# Nanobody replacements against a BrnT-like toxin

Target, a BrnT-like toxin: MRIETTTSARDHGINDAEIRIVVSYPALQVPIAARRAGAAPVLFIGPAGANEPYIEVIADLADASVAVVFHAMMLRRQLVASLGLTALLPKNIYGPQRPQRK

Starting nanobody, numbered sequentially along the chain: EVQLVESGGGVVQPGGSLRLSCAASGFTFSDYVLYWYRQAAGIERELIASIASNGRTAYVDSVKGRFTISRDNSENTMYLQMNSLRAEDTGLYYCAAQPSAGGGSYFDADNFYWGQGTLVTVSS

The predicted pose of the binder on its target:
């Protein structure tokens, strides 16, 4: 499966190499509701390297041959709590947000 | 009005099976991502399984191979088949539905619809 990234996926300082690692080797993946008809978004959560803070990535998987990544940023505590994922993830996985791209 | 009602909980021995149901009304069932959550005493509610509107499923590692989520859109019902049950599966099981995203957040679990829960006890 190819991984393609949009401009919006880069807005929060996560580079393409990190995105590929998280999508390829997630600690968790969760389907989520689409904002538009025909989309099939999935949330991927995991680190881009050993002992690194976790990253959240969202990709549209409507086409089985390609994951279209439109969101990536350092994992937010509020997202984990809202989805009921706290018990499923290790402690000490959070890091500071990176500078936003203009 | 949106309603989700769970059923099928009960007491079962370790290694046993249960099938939970979640009957839904008040919305277009086929359009929603549906979830099962569980809550054990003293811990926060946790996601265990999900099924997208297109039928894509996902499971947390602790239930993979033992639990199966499914949906029957003609009956507006979601199911959780639970096999090889363990003591640590004891808890209150909730179904949840995520409506189509609205507003400025692509993801907002505060907008979920929730059932009241059905109790599963795995005990010798």
């Amino acid at each position: 499966m190819r991984i393609e990234t949009t401009t919006s996926a880069r807005d929060h300082g996560i580079n393409d190499a990190e995105i590929r690692i998280v999508v390829s080797y997630p600690a968790l993946q969760v389907p989520i509701a689409a904002r538009r008809a025909g989309a099939a978004p999935v949330l991927f959560i995991g680190p881009a390297g050993a002992n690194e803070p976790y990253i959240e990535v969202i990709a549209d998987l409507a086409d089985a041959s390609v994951a279209v990544v439109f969101h990536a940023m350092m994992l937010r505590r509020q997202l984990v709590a809202s989805l009921g994922l706290t018990a499923l993830l290790p402690k000490n996985i959070y890091g500071p947000q990176r500078p936003q791209r203009k | 009005e949106v309603q989700l009602v769970e059923s099928g909980g009960g007491v079962v021995q370790p290694g046993g099976s249960l099938r939970l149901s979640c009957a839904a009304s008040g919305f277009t069932f086929s359009d929603y991502v549906l979830y099962w959550y569980r809550q054990a005493a003293g811990i926060e509610r946790e996601l265990i399984a999900s099924i997208a509107s297109n039928g894509r499923t996902a499971y947390v590692d602790s239930v993979k191979g033992r639990f199966t989520i499914s949906r029957d859109n003609s009956e507006n019902t979601m199911y959780l088949q639970m096999n090889s049950l363990r003591a640590e599966d004891t808890g209150l099981y909730y179904c949840a539905a995520q409506p189509s995203a609205g507003g400025g957040s692509y993801f907002d679990a505060d907008n979920f619809y929730w059932g009241q829960g059905t109790l599963v006890t795995v005990s010798s």

Every structure and binding effect described here is a computational prediction rather than a measurement.

## CDR3 and CDR1 along the target's P31 to R35 stretch

The first mutant of the binder is Q98->L/S100->M/Y106->Q, and its predicted binding outcome is a loss against the parent, meaning the best design so far (here, the starting one). All three positions are in CDR3. In the parent, Q98 rests on target A33 and hydrogen-bonds to its backbone, S100 grazes target A33 and A34, and Y106 lies against target R35 and I58. Leucine cannot make glutamine's side-chain hydrogen bond, which may be part of the cost. The mutant cannot be placed reliably on the target, though, so its own contacts are unknown.

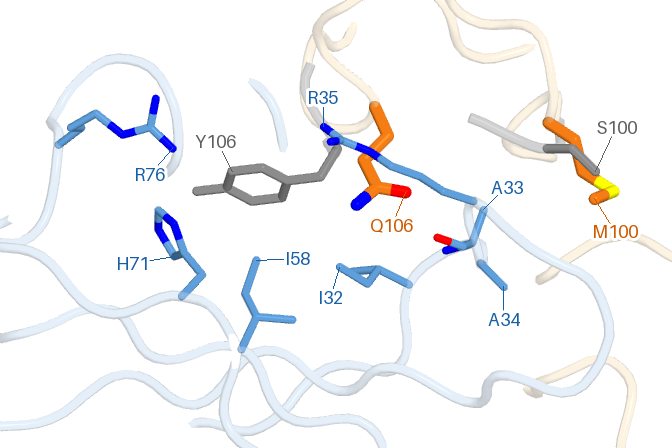
Binder Y106->Q and S100->M overlaid on the parent's pose near target A33, R35 and I58, with old side chains gray, new ones orange and target residues blue. Throughout, dashed lines are the polar contacts of just the one model drawn; the discussion ignores those that don't recur across predictions.

V33->E/Y106->Q, compared with the parent, is predicted to reduce affinity sharply. Binder V33, in CDR1, sits against the nonpolar target residues P31 and I32. No dependable pose emerges, but glutamate would plausibly bury a charge there, while glutamine gives up the aromatic face that binder Y106 offers to target R35 and I58.

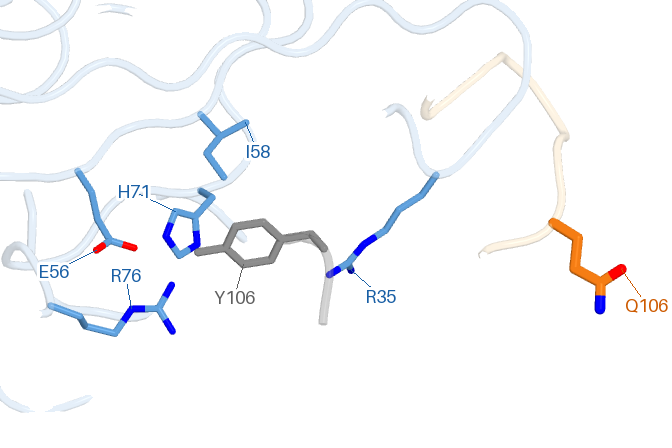
Binder Y106->Q overlaid on the parent's pose near target R35, I58 and H71.

V33->A/A101->G/D110->K produces much looser predicted binding than the parent. Alanine has less surface than valine to cover target P31 and I32. In CDR3, A101 only brushes target A34 and R35, and D110 has no stable partner, but glycine adds flexibility and lysine reverses a charge. With the mutant's placement uncertain, any of the three could be responsible.

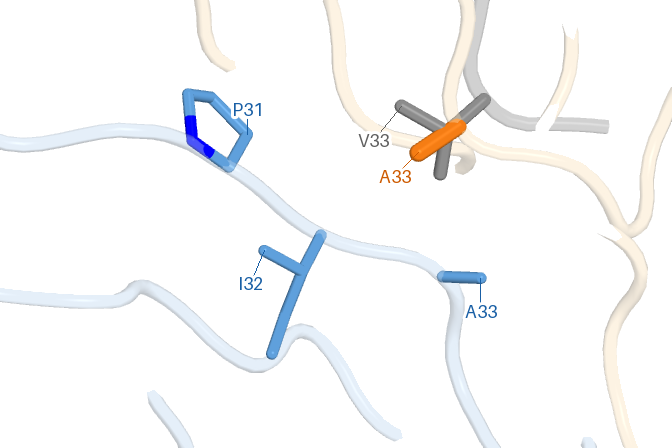
Binder V33->A beside target P31, I32 and A33.

With V33->L/F107->R in place, the binder is expected to bind worse than the parent. Binder F107, in CDR3, normally meets a hydrophobic patch made of target I32 and the helical residues L79 and L83. Charged arginine seems a poor match for that patch, and leucine may fit the valine's site less neatly, though there is no trustworthy pose to check either idea.

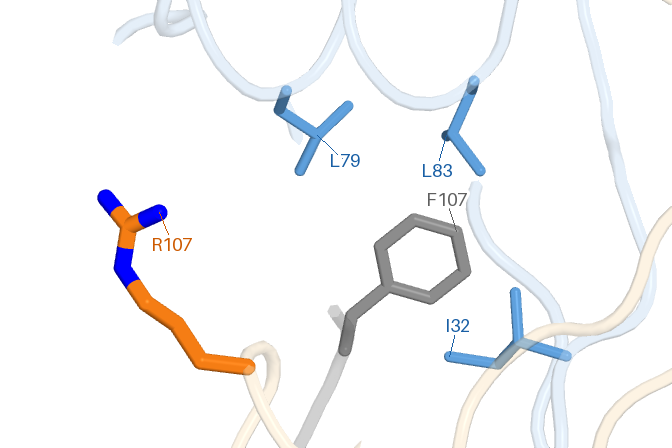
Binder F107->R overlaid on the parent's pose among target I32, L79 and L83.

The V33->I/S100->L/F107->V mutant is modelled as binding far less tightly than the parent. All the new side chains are hydrophobic, yet the complex has no well-defined arrangement. Shape probably matters too: valine may be too short to span target I32, L79 and L83 as phenylalanine does, and the other replacements add bulk along target P31 to A34.

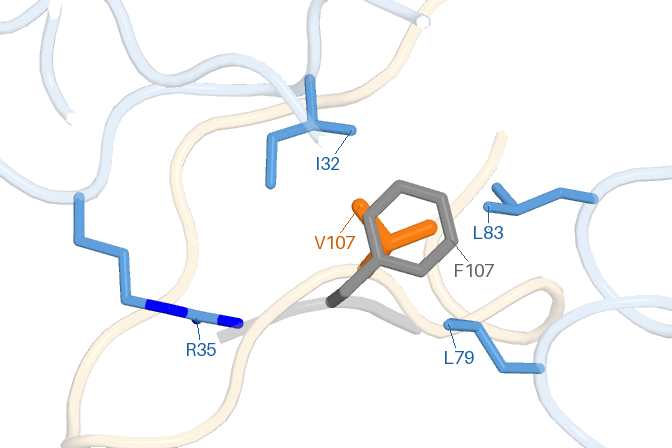
Binder F107->V with target I32, R35, L79 and L83.

For V33->F/Y106->V/A109->L, the computed outcome against the parent is a large loss. The binder gains a bulky ring where valine meets target P31 and I32, loses the ring that lies on target R35 and I58, and grows where the small A109 touches target S82. Crowding and lost packing are both plausible, but the new contacts cannot be resolved.

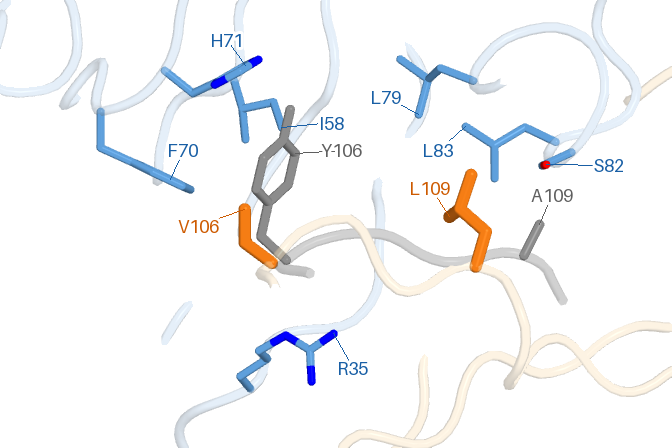
Binder Y106->V and A109->L near target R35, I58, S82 and L83.

## The contacts with target P31 and the helix

S50->F, in the binder's CDR2, is predicted to reduce affinity greatly relative to the parent. The serine lies directly against target P31, and the mutant finds no convincing pose. The likely reading is that the two proteins sit too close here to admit a phenyl ring.

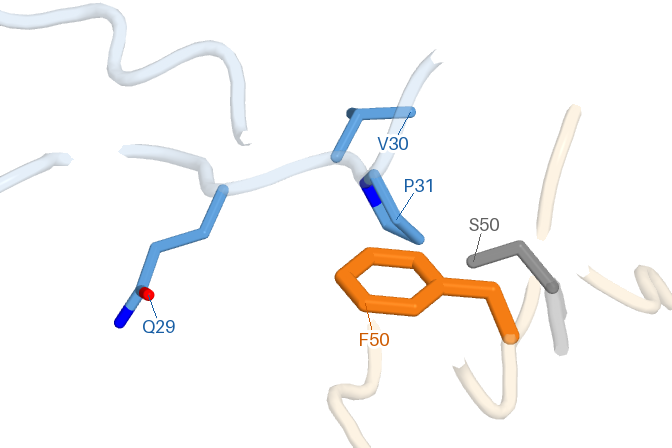
Binder S50->F facing target Q29, V30 and P31.

F107->N in the binder produces far looser modelled binding than the parent. A small polar amide replaces the ring that covers target I32, L79 and L83, and the binder's placement becomes uncertain. Because this replacement comes alone, it shows that position 107 matters in its own right, probably by burying that hydrophobic patch.

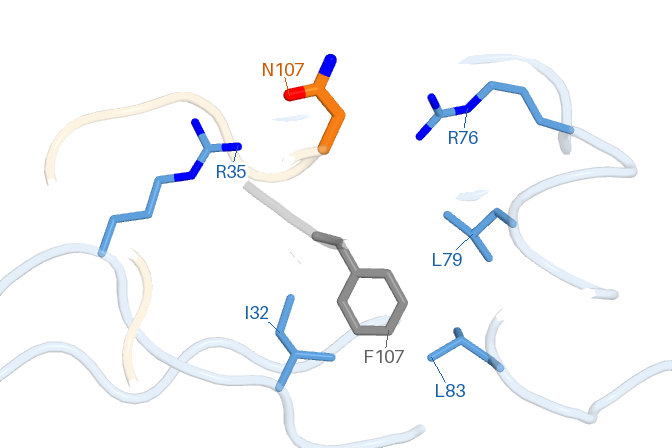
Binder F107->N overlaid on the parent's pose near target I32, L79 and L83.

## CDR3 on the target loop, CDR2 on the strands

With A101->P in place, the binder is predicted to bind better than the parent. Where alanine only skims target A34 and R35, proline settles against target A33 and R35, and the backbone of binder G102 gains a hydrogen bond to that arginine. Proline restricts backbone rotation, so it may hold CDR3 in a shape that suits the target loop. This mutant becomes the parent.

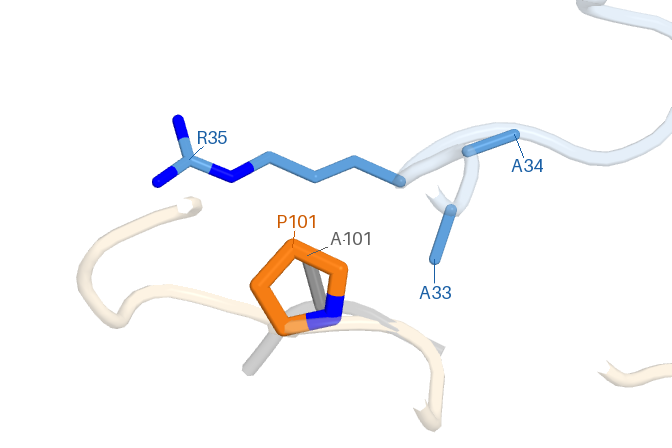
Binder A101->P beside target A33, A34 and R35.

The A58->Y/P99->R/P101->A mutant is expected to bind more tightly than that new parent. In CDR2, alanine at 58 reaches only target P31, whereas tyrosine spreads across the target's strand residues Q29, P31 and V42. Binder A52 also picks up contact with target P31, while position 99 just grazes target A33 as either proline or arginine. Back as alanine, position 101 has no stable contact, and the binder loses both the G102 hydrogen bond and the contact of A109 with target S82.

Broader coverage of the strands could outweigh those losses, but the replacements come together, so tyrosine cannot take sole credit. The parent is now the starting design plus A58->Y/P99->R.

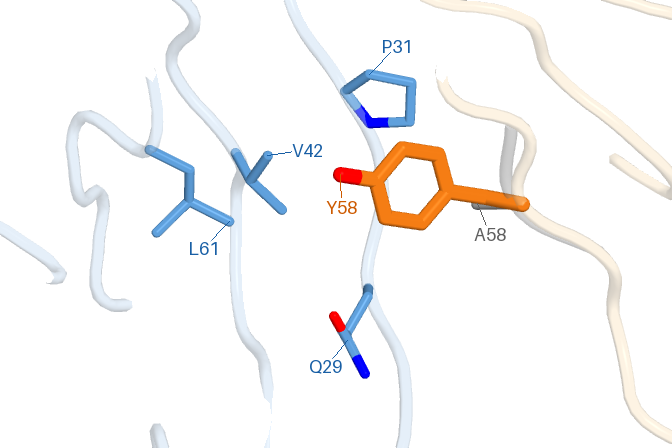
Binder A58->Y with target Q29, P31, V42 and L61.

The predicted outcome for A52->F/Y58->H, set against this parent, is a heavy loss. Both of these CDR2 positions touch target P31 in the parent. Phenylalanine may overfill the space that alanine occupies, and the smaller, more polar histidine may cover target Q29 and V42 less well. The pose is too uncertain to tell these explanations apart.

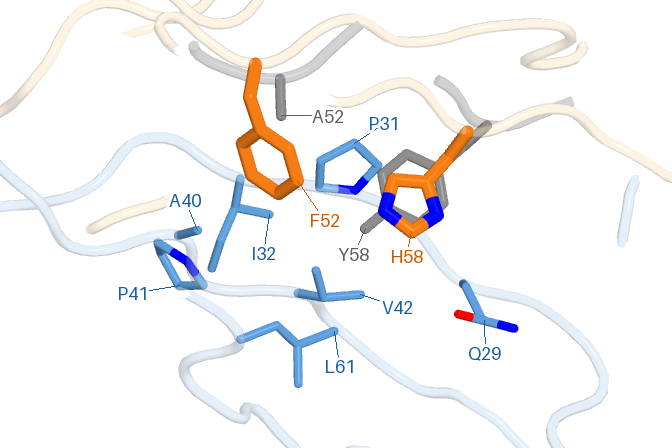
Binder A52->F and Y58->H around target Q29, P31, I32 and V42.

## Backbone hydrogen bonds and the edge of the helix

S100->A/D110->E is predicted to preserve the parent's affinity. In this parent, binder S100 hydrogen-bonds to the backbone of target A34, whereas alanine has no hydroxyl and only brushes target A33 to R35. Binder position 110 has no lasting contact as either acid. The serine's bond therefore looks dispensable, and the parent stays as it is.

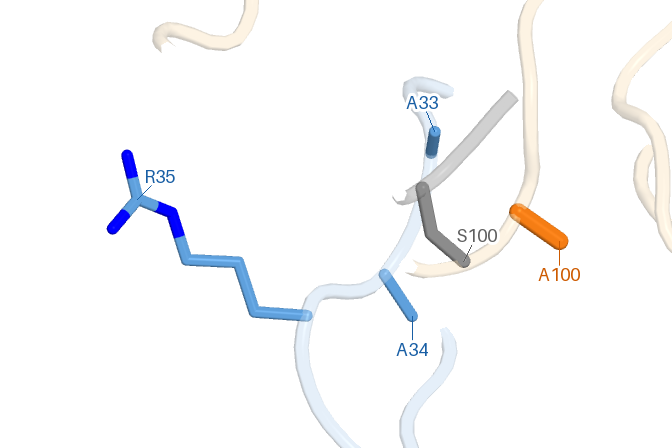
Binder S100->A next to target A33, A34 and R35.

Y35->L/Q98->S/S100->M produces much weaker computed binding than the parent. Binder Y35 (in CDR1), Q98 and S100 hydrogen-bond to the target backbone at P31, A33 and A34, respectively, and Q98 also leans on target I32 and A33. Leucine and methionine side chains cannot donate such bonds, and serine has less reach than glutamine. No reliable pose results, perhaps because this whole row of polar contacts is disturbed at once.

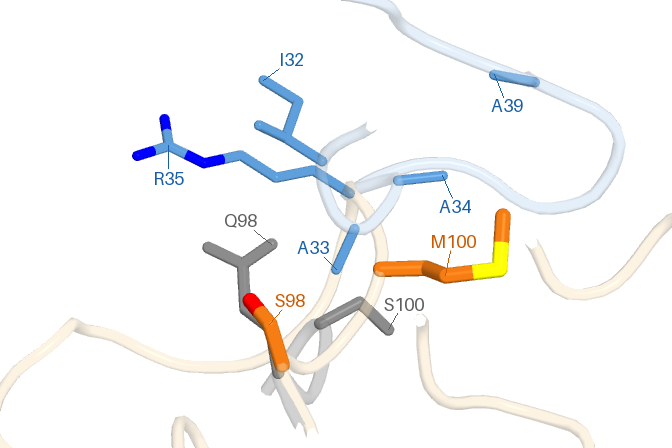
Binder Q98->S and S100->M overlaid on the parent's pose along target I32, A33, A34 and R35.

With D110->M in place, the binder is expected to bind about as well as the parent. Methionine reaches target L83, where aspartate has no steady contact, and the backbone of binder G103 gains a hydrogen bond to target R35. Meanwhile, the hydrogen bonds from binder S100 to target A34 and from the binder's F107 backbone to target S82 disappear. The changes seem to cancel, and the replacement is not kept.

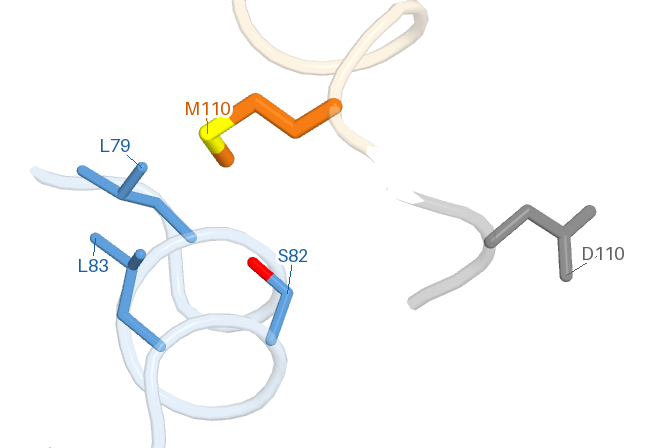
Binder D110->M near target L79, S82 and L83, with the parent overlaid on the mutant's pose.

## CDR3 around target A33 and R35

The A101->P/F112->L mutant is predicted to bind more tightly than the parent. Proline again meets target R35, where alanine makes no stable contact, and the backbone hydrogen bond from binder G102 to that arginine returns. At binder position 112, phenylalanine rests on target L83, but leucine only grazes target S82. Binder F107 also loses its contact with target L43 and its backbone bond to target S82.

Since proline helps by itself in the starting design, it is the likelier source of the gain, and the leucine's own effect is unknown. Both replacements are carried forward.

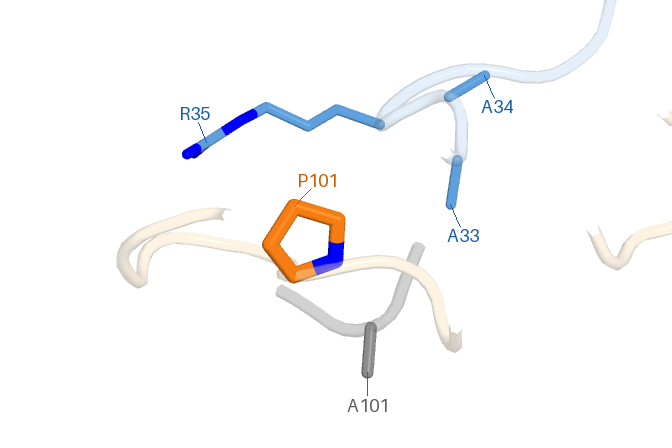
Binder A101->P by target A33, A34 and R35, with the parent overlaid on the mutant's pose.

For Y58->M/Q98->L/S100->A, the modelled outcome against the updated parent is a wash. Methionine covers the same target residues as tyrosine and adds V30, suggesting that binder position 58 need not be aromatic. Leucine keeps contact with target I32 and A33, and alanine sits against target A33 and R35, but the hydrogen bonds of the old glutamine and serine are gone.

Elsewhere, binder Y106 gains contact with target H71 and binder F107 with target S82, and the backbone bond to target R35 shifts from binder G102 to G103. Binder A52 and P101 lose their packing on target P31 and R35, respectively. New contacts apparently offset the lost ones, and the parent is retained.

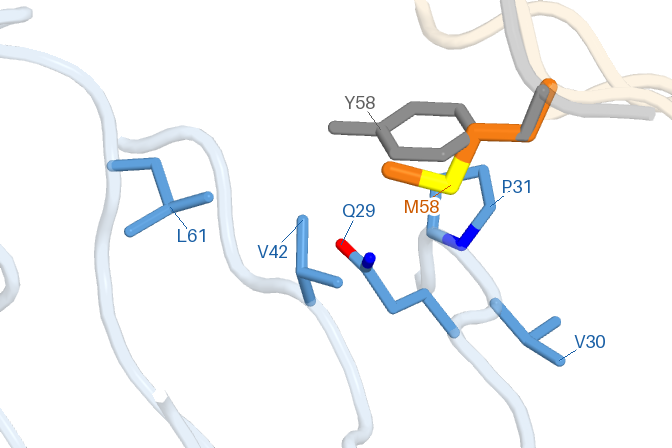
Binder Y58->M with target Q29, V30, P31 and V42.

R99->P, compared with the parent, is predicted to reduce affinity. Either side chain scarcely reaches target A33, so direct contacts do not explain the result. The losses appear elsewhere: binder A52 leaves target P31, and binder G102 no longer bonds to target R35. Proline at 99 may constrain CDR3 unfavorably, at least with another proline at 101. Arginine stays.

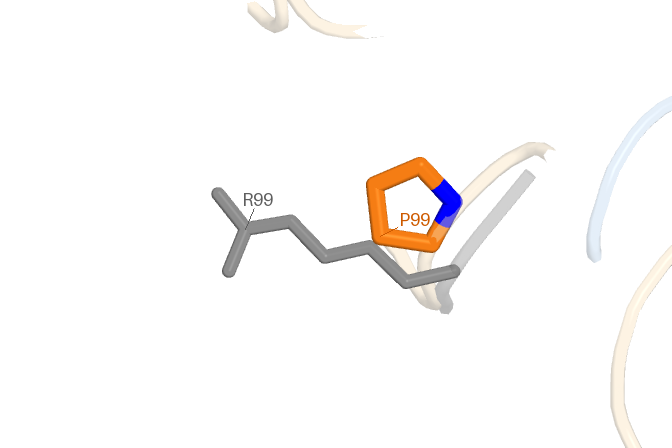
Binder R99->P, with no target residue close enough to be drawn.

## The whole interface

The best design overall carries A58->Y/P99->R/A101->P/F112->L. It is predicted to bind far better than the starting nanobody, with moderate confidence in the modelled interface.

Its sequence: EVQLVESGGGVVQPGGSLRLSCAASGFTFSDYVLYWYRQAAGIERELIASIASNGRTYYVDSVKGRFTISRDNSENTMYLQMNSLRAEDTGLYYCAAQRSPGGGSYFDADNLYWGQGTLVTVSS

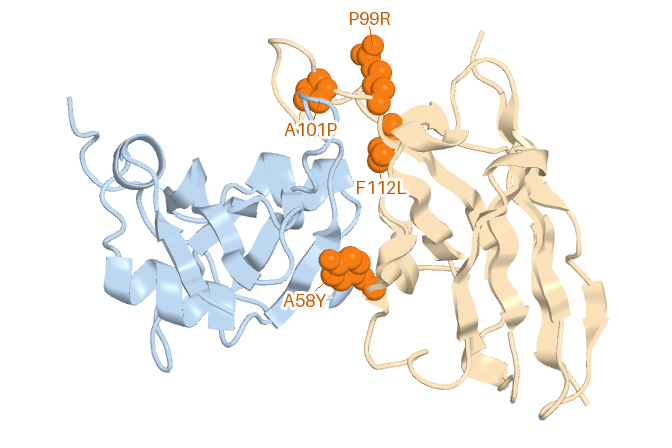
The whole final complex, with the target pale blue, the binder pale orange and side chains that differ from the start as orange spheres.

The predictions favor a binder that fits closely around target P31. That means a small side chain at binder position 50, probably another at 52, and a larger one at 58, such as tyrosine or methionine, to reach target Q29 and V42. Binder V33, Y35 and Y106 are worth keeping for their packing and hydrogen bonds along target P31 to R35. Every mutant that changes them fares worse, although none changes them alone.

On the helical side, the predictions favor a large hydrophobic residue at binder position 107, with phenylalanine covering target L79 and L83. The binder's framework residues Y37, L47 and V60 extend that contact to target L83, L85 and L88, but no mutant tests them. Along the target loop, the favored CDR3 has arginine rather than proline at 99 and proline at 101, with the backbones of G102 and G104 bonding to target R35. Binder positions 100 and 110 tolerate some change, as does 98 in one combination.

The replacements to avoid, by these predictions, are bulky rings at the tight positions around target P31, small or polar residues at binder position 107, and combinations that change the binder's hydrogen-bonding side chains at 35, 98 and 100 all at once.